The target was a nucleotidyltransferase domain-containing protein from the Terrabacteria group, possibly a single domain of the full protein.

Target sequence: MSATDDILDEVVRRIADQVHPRRVILFGSAARGQQHRDSDFDLLVVMPDGTHRRRTAQYLYAHLGSDRPPVDLVVATETDIELHGDTPGYIYRAALREGKELHAA

Starting binder, a 112-residue nanobody: EVQLVESGGGLVQAGGSLRLSCVASGIDFGIYNMAWYRQPPGNERDWVATILGRVTDYADSVKGRFTVSRDNAKNTLYLQMNSLEPEDTATYYCWDQDTKIWGQGTLVTVSS

Computed backbone of the complex, before any changes:
């Protein structure tokens, strides 16, 4: 288990503890196995319906701490995924096609 | 409260290049999905490109020719358009997924 995997596991654990998502999906270069040159993580955080996407993302950025690699957070609801998970123009399509599910509740 | 303003459109010869800008106000730009769409004359609005952070995706018709990027310090989304073809003629719009707000559009005309 690499140090990068340990750090990612901790970030996912913090997200799960703080906002209780339905799913957390890693996507982008790290999901394609190219993360050794790129320390940034792209994470799709799927929340229950009724969640304020922007406010939740702002909360996470403020409360994940500074002792971690940079992350890019996309917050979506379950309905967003259902309606737009395969819709061109929504970033969810890329995340769902290439992503790695790191958390499911 | 969210406003998106596109600029940079104009008349260009086939094979030429343009760079479009979309300045956002009233939005926390660095954490949301944004996209470029275009509406050719007499046609529906079509998706062109999407960016969130470092993740990008493109319509097949523009892949390799167009590059979407952003500058978070300036709250600005860019579309670099190279090797333009007459079929790229359209009004180009930026779009914010979270607010569902569209810009007013900027017209690009590619002459043969």
């Amino acid at each position: 288990m690499s140090a990068t995997d340990d750090i990612l596991d901790e970030v996912v654990r913090r997200i799960a503890d703080q906002v209780h998502p339905r799913r957390v999906i890693l996507f982008g270069s790290a999901a394609r196995g190219q993360q050794h040159r790129d320390s940034d993580f792209d994470l799709l955080v799927v929340m229950p319906d009724g969640t304020h996407r922007r406010r939740t993302a702002q909360y996470l950025y403020a409360h994940l701490g500074s002792d971690r690699p940079p992350v890019d957070l996309v917050v979506a609801t379950e309905t967003d995924i259902e309606l737009h998970g395969d819709t061109p123009g929504y970033i969810y399509r890329a995340a769902l096609r290439e992503g790695k599910e790191l958390h499911a509740a | 409260e969210v406003q998106l303003v596109e600029s940079g459109g104009g008349l260009v010869q086939a094979g030429g290049s343009l760079r479009l800008s979309c300045v956002a106000s009233g939005i926390d730009f660095g954490i949301y999905n944004m996209a470029w769409y275009r509406q050719p004359p007499g046609n529906e609005r079509d998706w062109v490109a999407t960016i969130l952070g470092r993740v990008t995706d493109y319509a097949d018709s523009v892949k390799g020719r167009f590059t979407v990027s952003r500058d978070n310090a300036k709250n600005t989304l860019y579309l670099q358009m190279n090797s333009l073809e007459p079929e790229d003629t359209a009004t180009y719009y930026c779009w914010d997924q979270d607010t569902k707000i569209w810009g007013q559009g900027t017209l690009v005309t590619v002459s043969s």

The target site combined helical residues (including R53, R54, R55, Y61, H84, I91 and Y92), strand residues (D42 and V71 to V75) and loops (F27, H52 and P88 to Y90). Numbering runs sequentially along each chain, without an antibody scheme.

Every structure and outcome here was computed, and none was measured in a laboratory. Each round mutated the binder and compared it with the template, meaning the best design so far. The starting nanobody, the first template, had no reliably predicted binding position.

## Round 1: Y32E

The predicted consequence of Y32E was roughly unchanged binding. It replaced an aromatic ring in CDR1 with an acid, but neither version docked convincingly, so the tie said little about this position. The mutation was not kept.

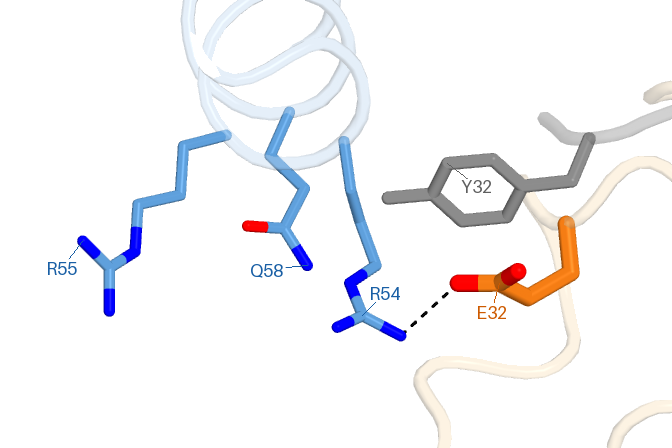
Y32E near target R54, R55 and Q58, with the old side chain gray, the new one orange and target residues blue. Throughout, dashed lines are the polar contacts of just the one model drawn; a bond that most other predictions lack is treated as absent in the text.

## Round 2: R54H

Once R54H was made in the binder's CDR2, it was expected to grip the target more loosely than the template did. Histidine is shorter than arginine and mostly uncharged, but without a dependable pose no contact could explain the drop. Arginine stayed.

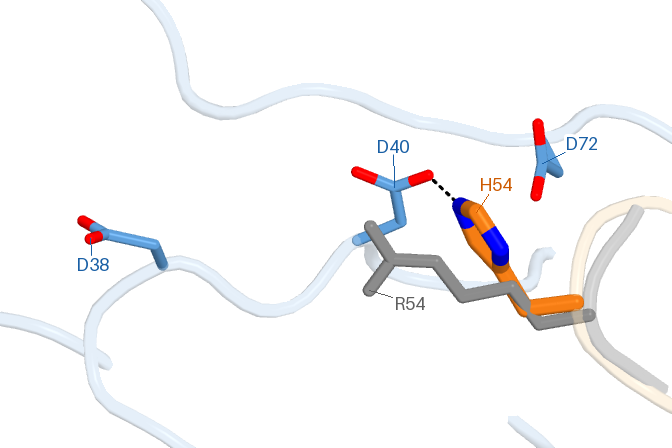
Binder R54H with target D38, D40 and D72.

## Round 3: G53L

With G53L, the binder likely ranked below the template in predicted binding. Leucine added bulk to CDR2 and restricted a flexible backbone. Either might have mattered, though the placement remained too uncertain to tell. Glycine was retained.

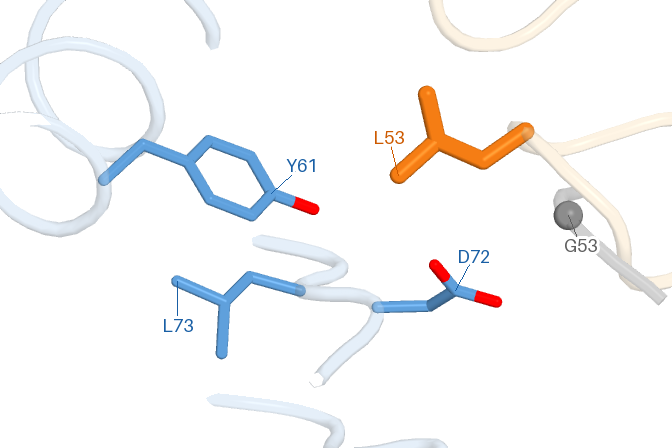
G53L with target Y61, D72 and L73.

## Round 4: L52Q+D57M

L52Q+D57M strengthened predicted binding, and a credible pose emerged. In CDR2, Q52 rested against target Y90 and I91 and hydrogen-bonded to Y92 and the backbone of I91. M57 lay along target G89, Y90 and I91.

Glutamine offered polar bonding that leucine could not, while methionine suited a largely nonpolar patch better than aspartate would. Both were plausible contributors, but neither was tested alone. The double mutant became the template.

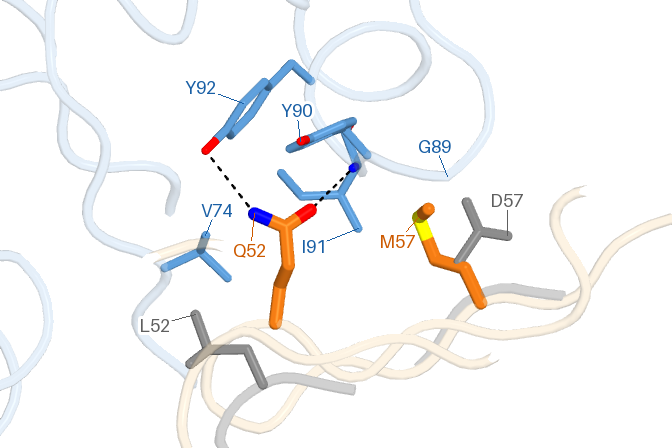
L52Q+D57M with target V74 and G89 to Y92, the old binder laid onto the new pose.

## Round 5: T50I

Once T50I was made, the modelled grip was far looser than the template's. T50 in CDR2 had touched target G89 and hydrogen-bonded to its backbone; with isoleucine, the binder no longer docked reliably. The mutation both removed a hydroxyl and enlarged the side chain, and the extra bulk may have crowded this close approach. It was discarded.

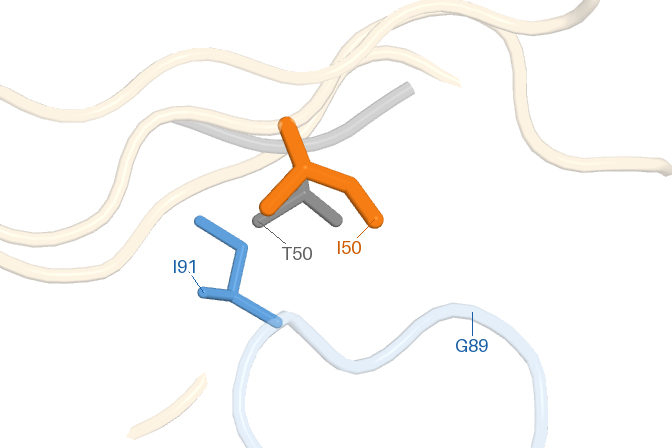
T50I with target G89 and I91.

## Round 6: I27L

With I27L, the binder likely stood level with the template in predicted affinity. This CDR1 residue only grazed target R54, before and after. Exchanging similar hydrophobic side chains at the rim apparently mattered little, and the template was unchanged.

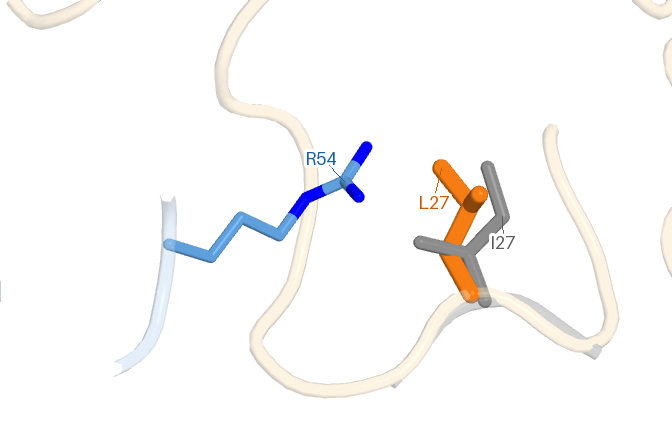
I27L with target R54.

## Round 7: F29D

The consequence of F29D was much stronger predicted binding. F29 in CDR1 had leaned on target R54, R55 and Q58, its backbone bonding to Q58. D29 instead formed a salt bridge with target R55, hydrogen-bonded to H52, nestled against both, and bonded through its backbone to R54. An acid probably complemented this arginine-rich helix better than a phenyl ring did.

Elsewhere, binder I31 and N72 engaged target R54, and binder W95 hydrogen-bonded to target Y90. Some contacts were lost, including a salt bridge from binder D98 to target R54. F29D was carried forward.

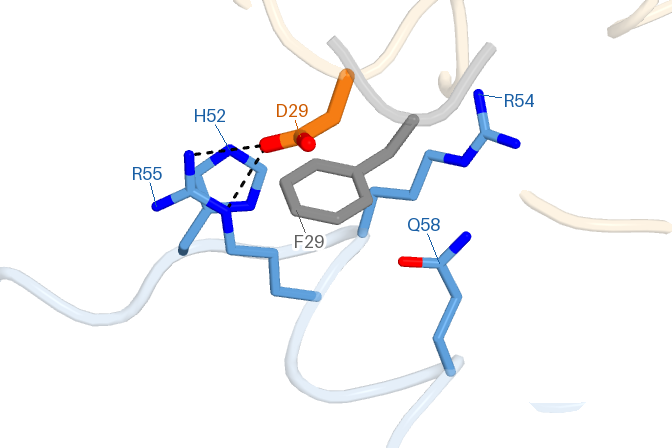
F29D with target H52, R54, R55 and Q58.

## Round 8: Q97Y

Once Q97Y was made, the binder was predicted to hold the target less tightly. Like glutamine, tyrosine at this CDR3 position touched target Y90 and hydrogen-bonded to the G89 backbone. The losses lay elsewhere: binder T50 no longer packed against target G89, Q52 left target V74, and W95 lost its bond to target Y90. The larger ring may have displaced its neighbors, and it was not kept.

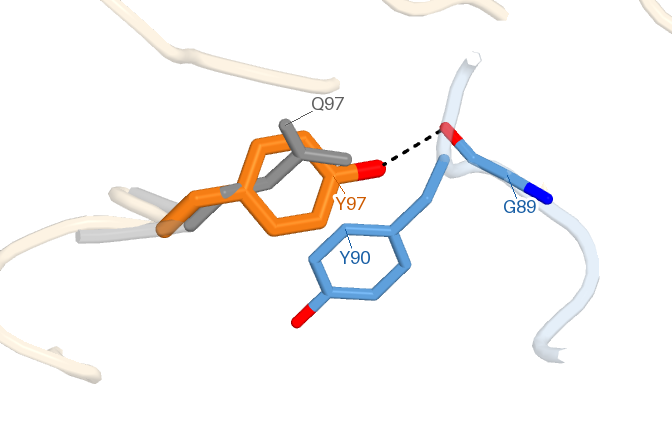
Q97Y with target G89 and Y90.

## Round 9: V55L+K100E

With V55L+K100E, the binder likely fell below the template in predicted binding. V55 in CDR2 had fitted against target F27, D42 and V74, whereas leucine missed V74. K100 in CDR3 had hydrogen-bonded to target H84, whereas glutamate found no lasting partner. Binder D29 also lost target H52. Either altered shape or reversed charge could have been responsible, and both mutations were dropped.

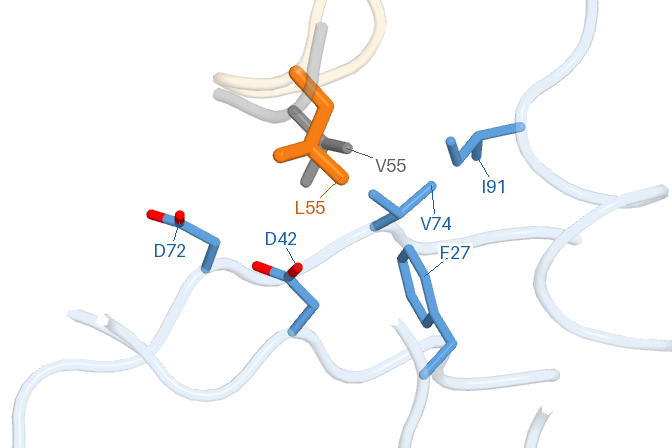
V55L with target F27, D42, D72, V74 and I91.

## Round 10: D29M

D29M greatly weakened predicted binding. Methionine still touched target R55, but the salt bridge and the hydrogen bonds to target H52 and R54 disappeared. Binder D28 picked up a salt bridge to R55 without making up the loss. Since phenylalanine and methionine both fared far worse than aspartate, position 29 seemed to need a carboxylate more than hydrophobic surface. D29 stayed.

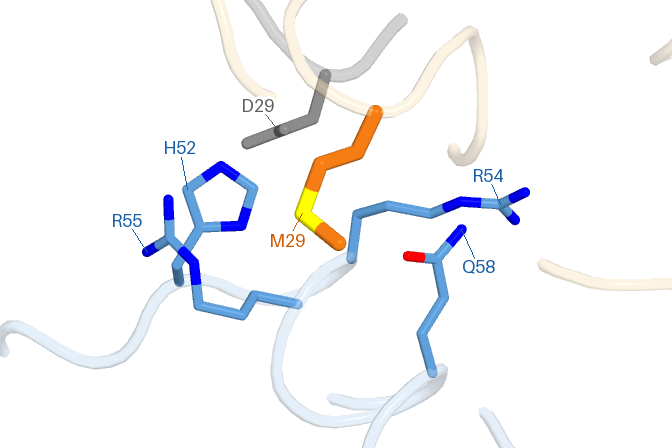
D29M with target H52, R54, R55 and Q58.

## Round 11: Q52R

Once Q52R was made, the computed grip was much looser, and no trustworthy pose remained. Q52 had sat against target V74 and I91 while hydrogen-bonding to Y92 and the I91 backbone. Arginine is longer and charged, and its side chain donates hydrogen bonds without accepting them, so it probably could not replace the amide here. Glutamine was retained.

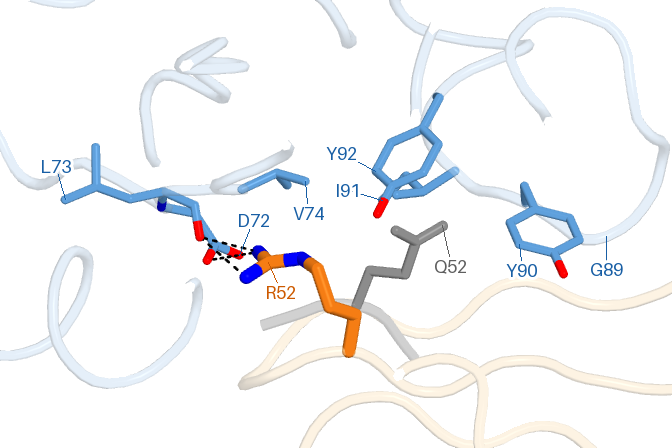
Q52R with target D72 to V74 and G89 to Y92.

## Round 12: D98N

With D98N, the binder likely ranked behind the template in predicted affinity. Asparagine kept this CDR3 position against target R53 but could not form the salt bridge. Binder D29 also lost its salt bridge to target R55. Because asparagine nearly matches aspartate in shape, the comparison pointed to charge as the useful feature. D98 stayed.

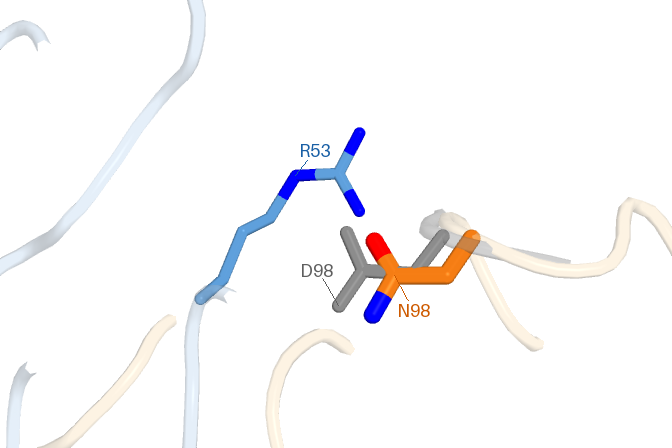
D98N with target R53.

## Round 13: V55L+Q97Y

The predicted consequence of V55L+Q97Y was sharply weakened binding. L55 kept target F27 and D42 but traded V74 for D72 and I91. Y97 still touched target Y90 but lacked glutamine's bond to the G89 backbone. The drop exceeded that of Q97Y alone, suggesting that leucine added a cost in this combination despite its new contacts. Neither mutation was kept.

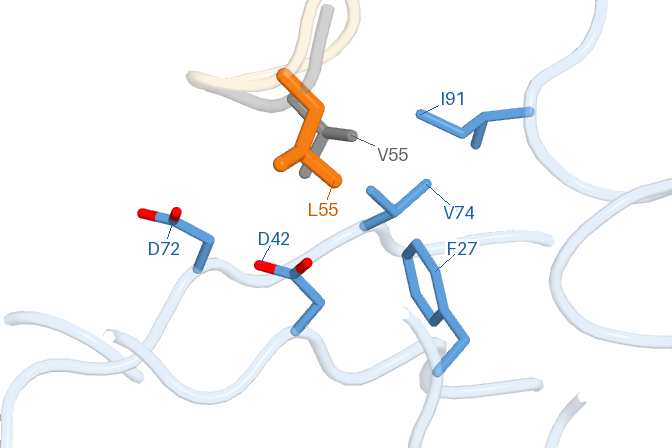
V55L with target F27, D42, D72, V74 and I91.

## Round 14: Y32R

Once Y32R was made, the binder was expected to grip far more loosely. Y32 in CDR1 had lain against target R53, R54 and A57 while hydrogen-bonding to the backbone of L73 and V75, spanning helix and strand. In a shifted pose, arginine instead bonded to target Y61 and formed a salt bridge with D72, while binder D29 lost target H52.

The new charge pair apparently could not replace tyrosine's fit, and Y32 stayed. The tie for Y32E had come before there was a settled interface to disturb.

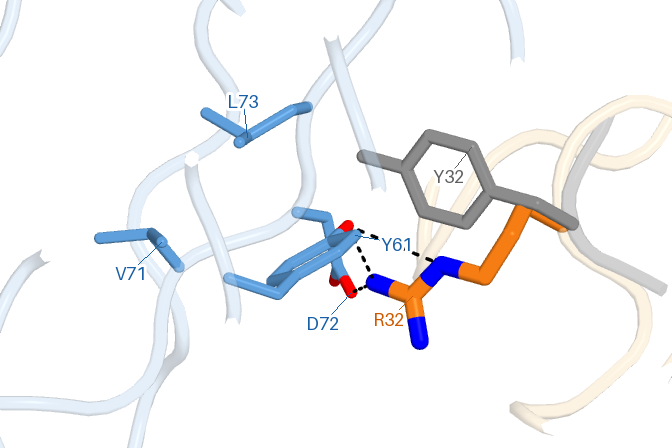
Y32R with target Y61 and V71 to L73, the old binder laid onto the new pose.

## Round 15: T50V+Q97Y

With T50V+Q97Y, the binder likely placed below the template in predicted binding. V50 gave up threonine's contact and hydrogen bond with target G89 and touched I91 instead. Y97 kept the bond to the G89 backbone and pressed against target G89 and Y90. As with Q97Y alone, binder Q52 lost target V74 and W95 lost its bond to target Y90, so tyrosine could have accounted for the decline. The pair was set aside.

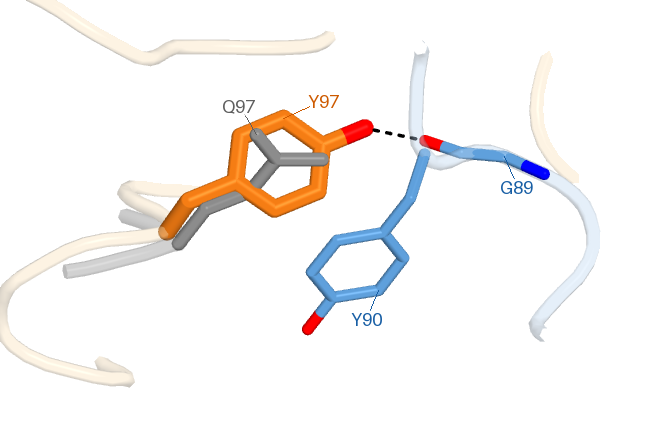
Q97Y with target G89 and Y90.

## Round 16: Y32W+D98Y

Y32W+D98Y left predicted binding much weaker, and the pose shifted. W32 held none of tyrosine's contacts and made no steady new ones. Y98 lacked the salt bridge to target R53, but touched R53, R54 and V75 and bonded to the V75 backbone, partly taking over the former territory of Y32. Binder D29 again lost target H52. The two effects could not be separated, and neither mutation was retained.

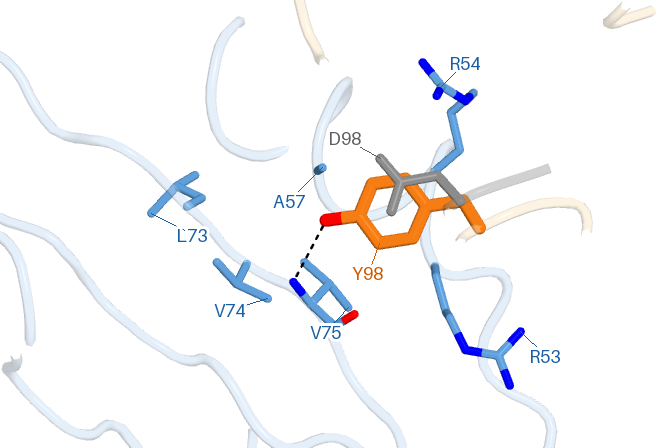
D98Y with target R53, R54, A57 and L73 to V75, the old binder laid onto the new pose.

## Round 17: Q97F

Once Q97F was made, the modelled hold was far looser than the template's. Phenylalanine touched target Y90, but its ring could not hydrogen-bond to the G89 backbone, and binder W95 again lost its bond to Y90. Tyrosine alone had kept the G89 bond and cost less, which suggested separate penalties for bulk and for lost polarity. Q97 stayed.

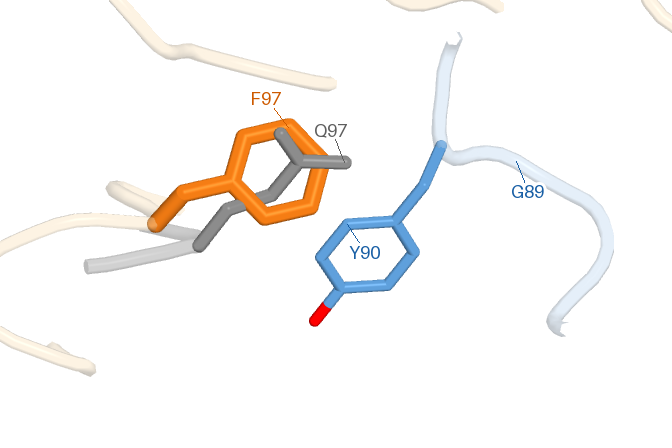
Q97F with target G89 and Y90.

## Round 18: G53L

With G53L, now tested in a well-docked template, the binder likely ranked far lower in predicted affinity. Glycine had only brushed target L73, while leucine pressed against target A57 and Y61. However, binder D29 no longer packed against target H52 and R55, and I31 lost its backbone bond to target R54. The added side chain may have acted as a wedge or strained CDR2. Glycine was kept again.

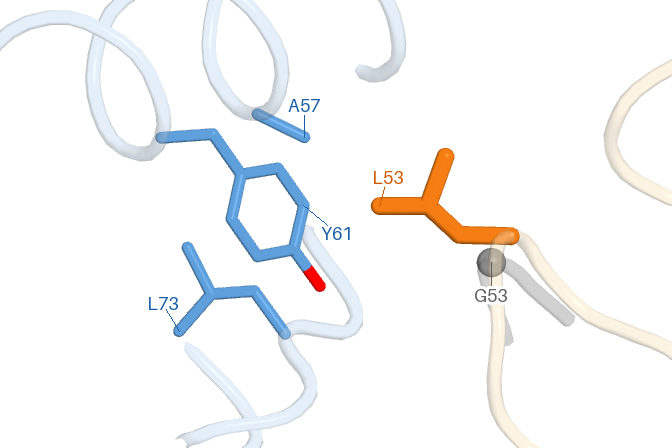
G53L with target A57, Y61 and L73.

## Round 19: T50V

The consequence of T50V was stronger predicted binding. Valine stayed against target G89 without threonine's hydrogen bond, and framework residue W47 gained contact with target P88. Binder I31 lost its backbone bond to target R54, and binder D98 came close to the like-charged target D80, so the contacts explained the gain only partly.

Valine is about the size of threonine, which suggested that the hydroxyl was dispensable and that isoleucine had been too large. The result also pointed to Q97Y as the liability in round 15. T50V was kept.

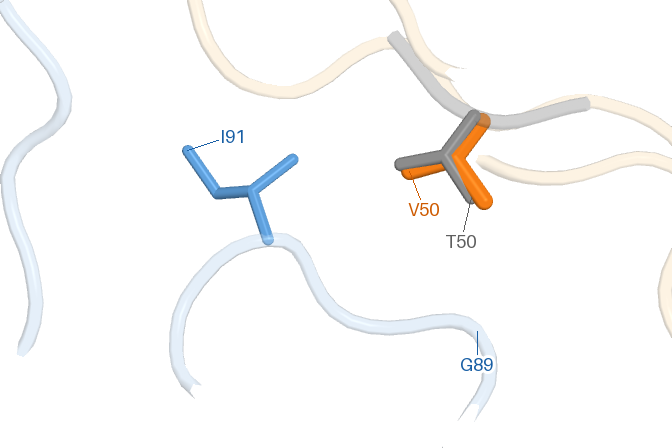
T50V with target G89 and I91.

## What the target wants

The best design carried F29D+T50V+L52Q+D57M. Its predicted binding was far stronger than that of the start, and its interface was modelled with confidence.

Final sequence: EVQLVESGGGLVQAGGSLRLSCVASGIDDGIYNMAWYRQPPGNERDWVAVIQGRVTMYADSVKGRFTVSRDNAKNTLYLQMNSLEPEDTATYYCWDQDTKIWGQGTLVTVSS

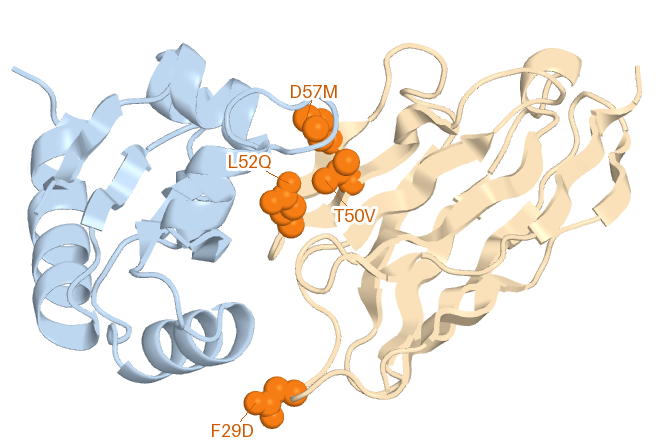
The final complex, with the target pale blue, the binder pale orange and side chains that differ from the start as orange spheres.

Along the target's basic helix, the predictions favored acids: binder D29 paired with target R55, and binder D98 with target R53. They also favored tyrosine at binder position 32, its ring against the helix and its hydroxyl able to reach the strand backbone.

Around target P88 to Y92, they favored a close fit with well-placed polar groups. Binder position 50 did best with a small nonpolar valine, and positions 52 and 97 with glutamines that bonded to the target backbone. Binder M57, W47 and W95 completed this patch, although their individual contributions were not isolated. Glycine was preferred at binder position 53. The predictions also supported, less directly, keeping binder V55 against target F27 and V74, K100 at target H84, and R54 beside target Y61 and D72.

The changes to avoid, on these predictions, were removing the charge at binder position 29 or 98, placing arginine at 32 or 52, using an aromatic ring at 97, and adding bulk at 50 or 53. A new local contact was generally a poor trade when it disturbed the rest of the interface.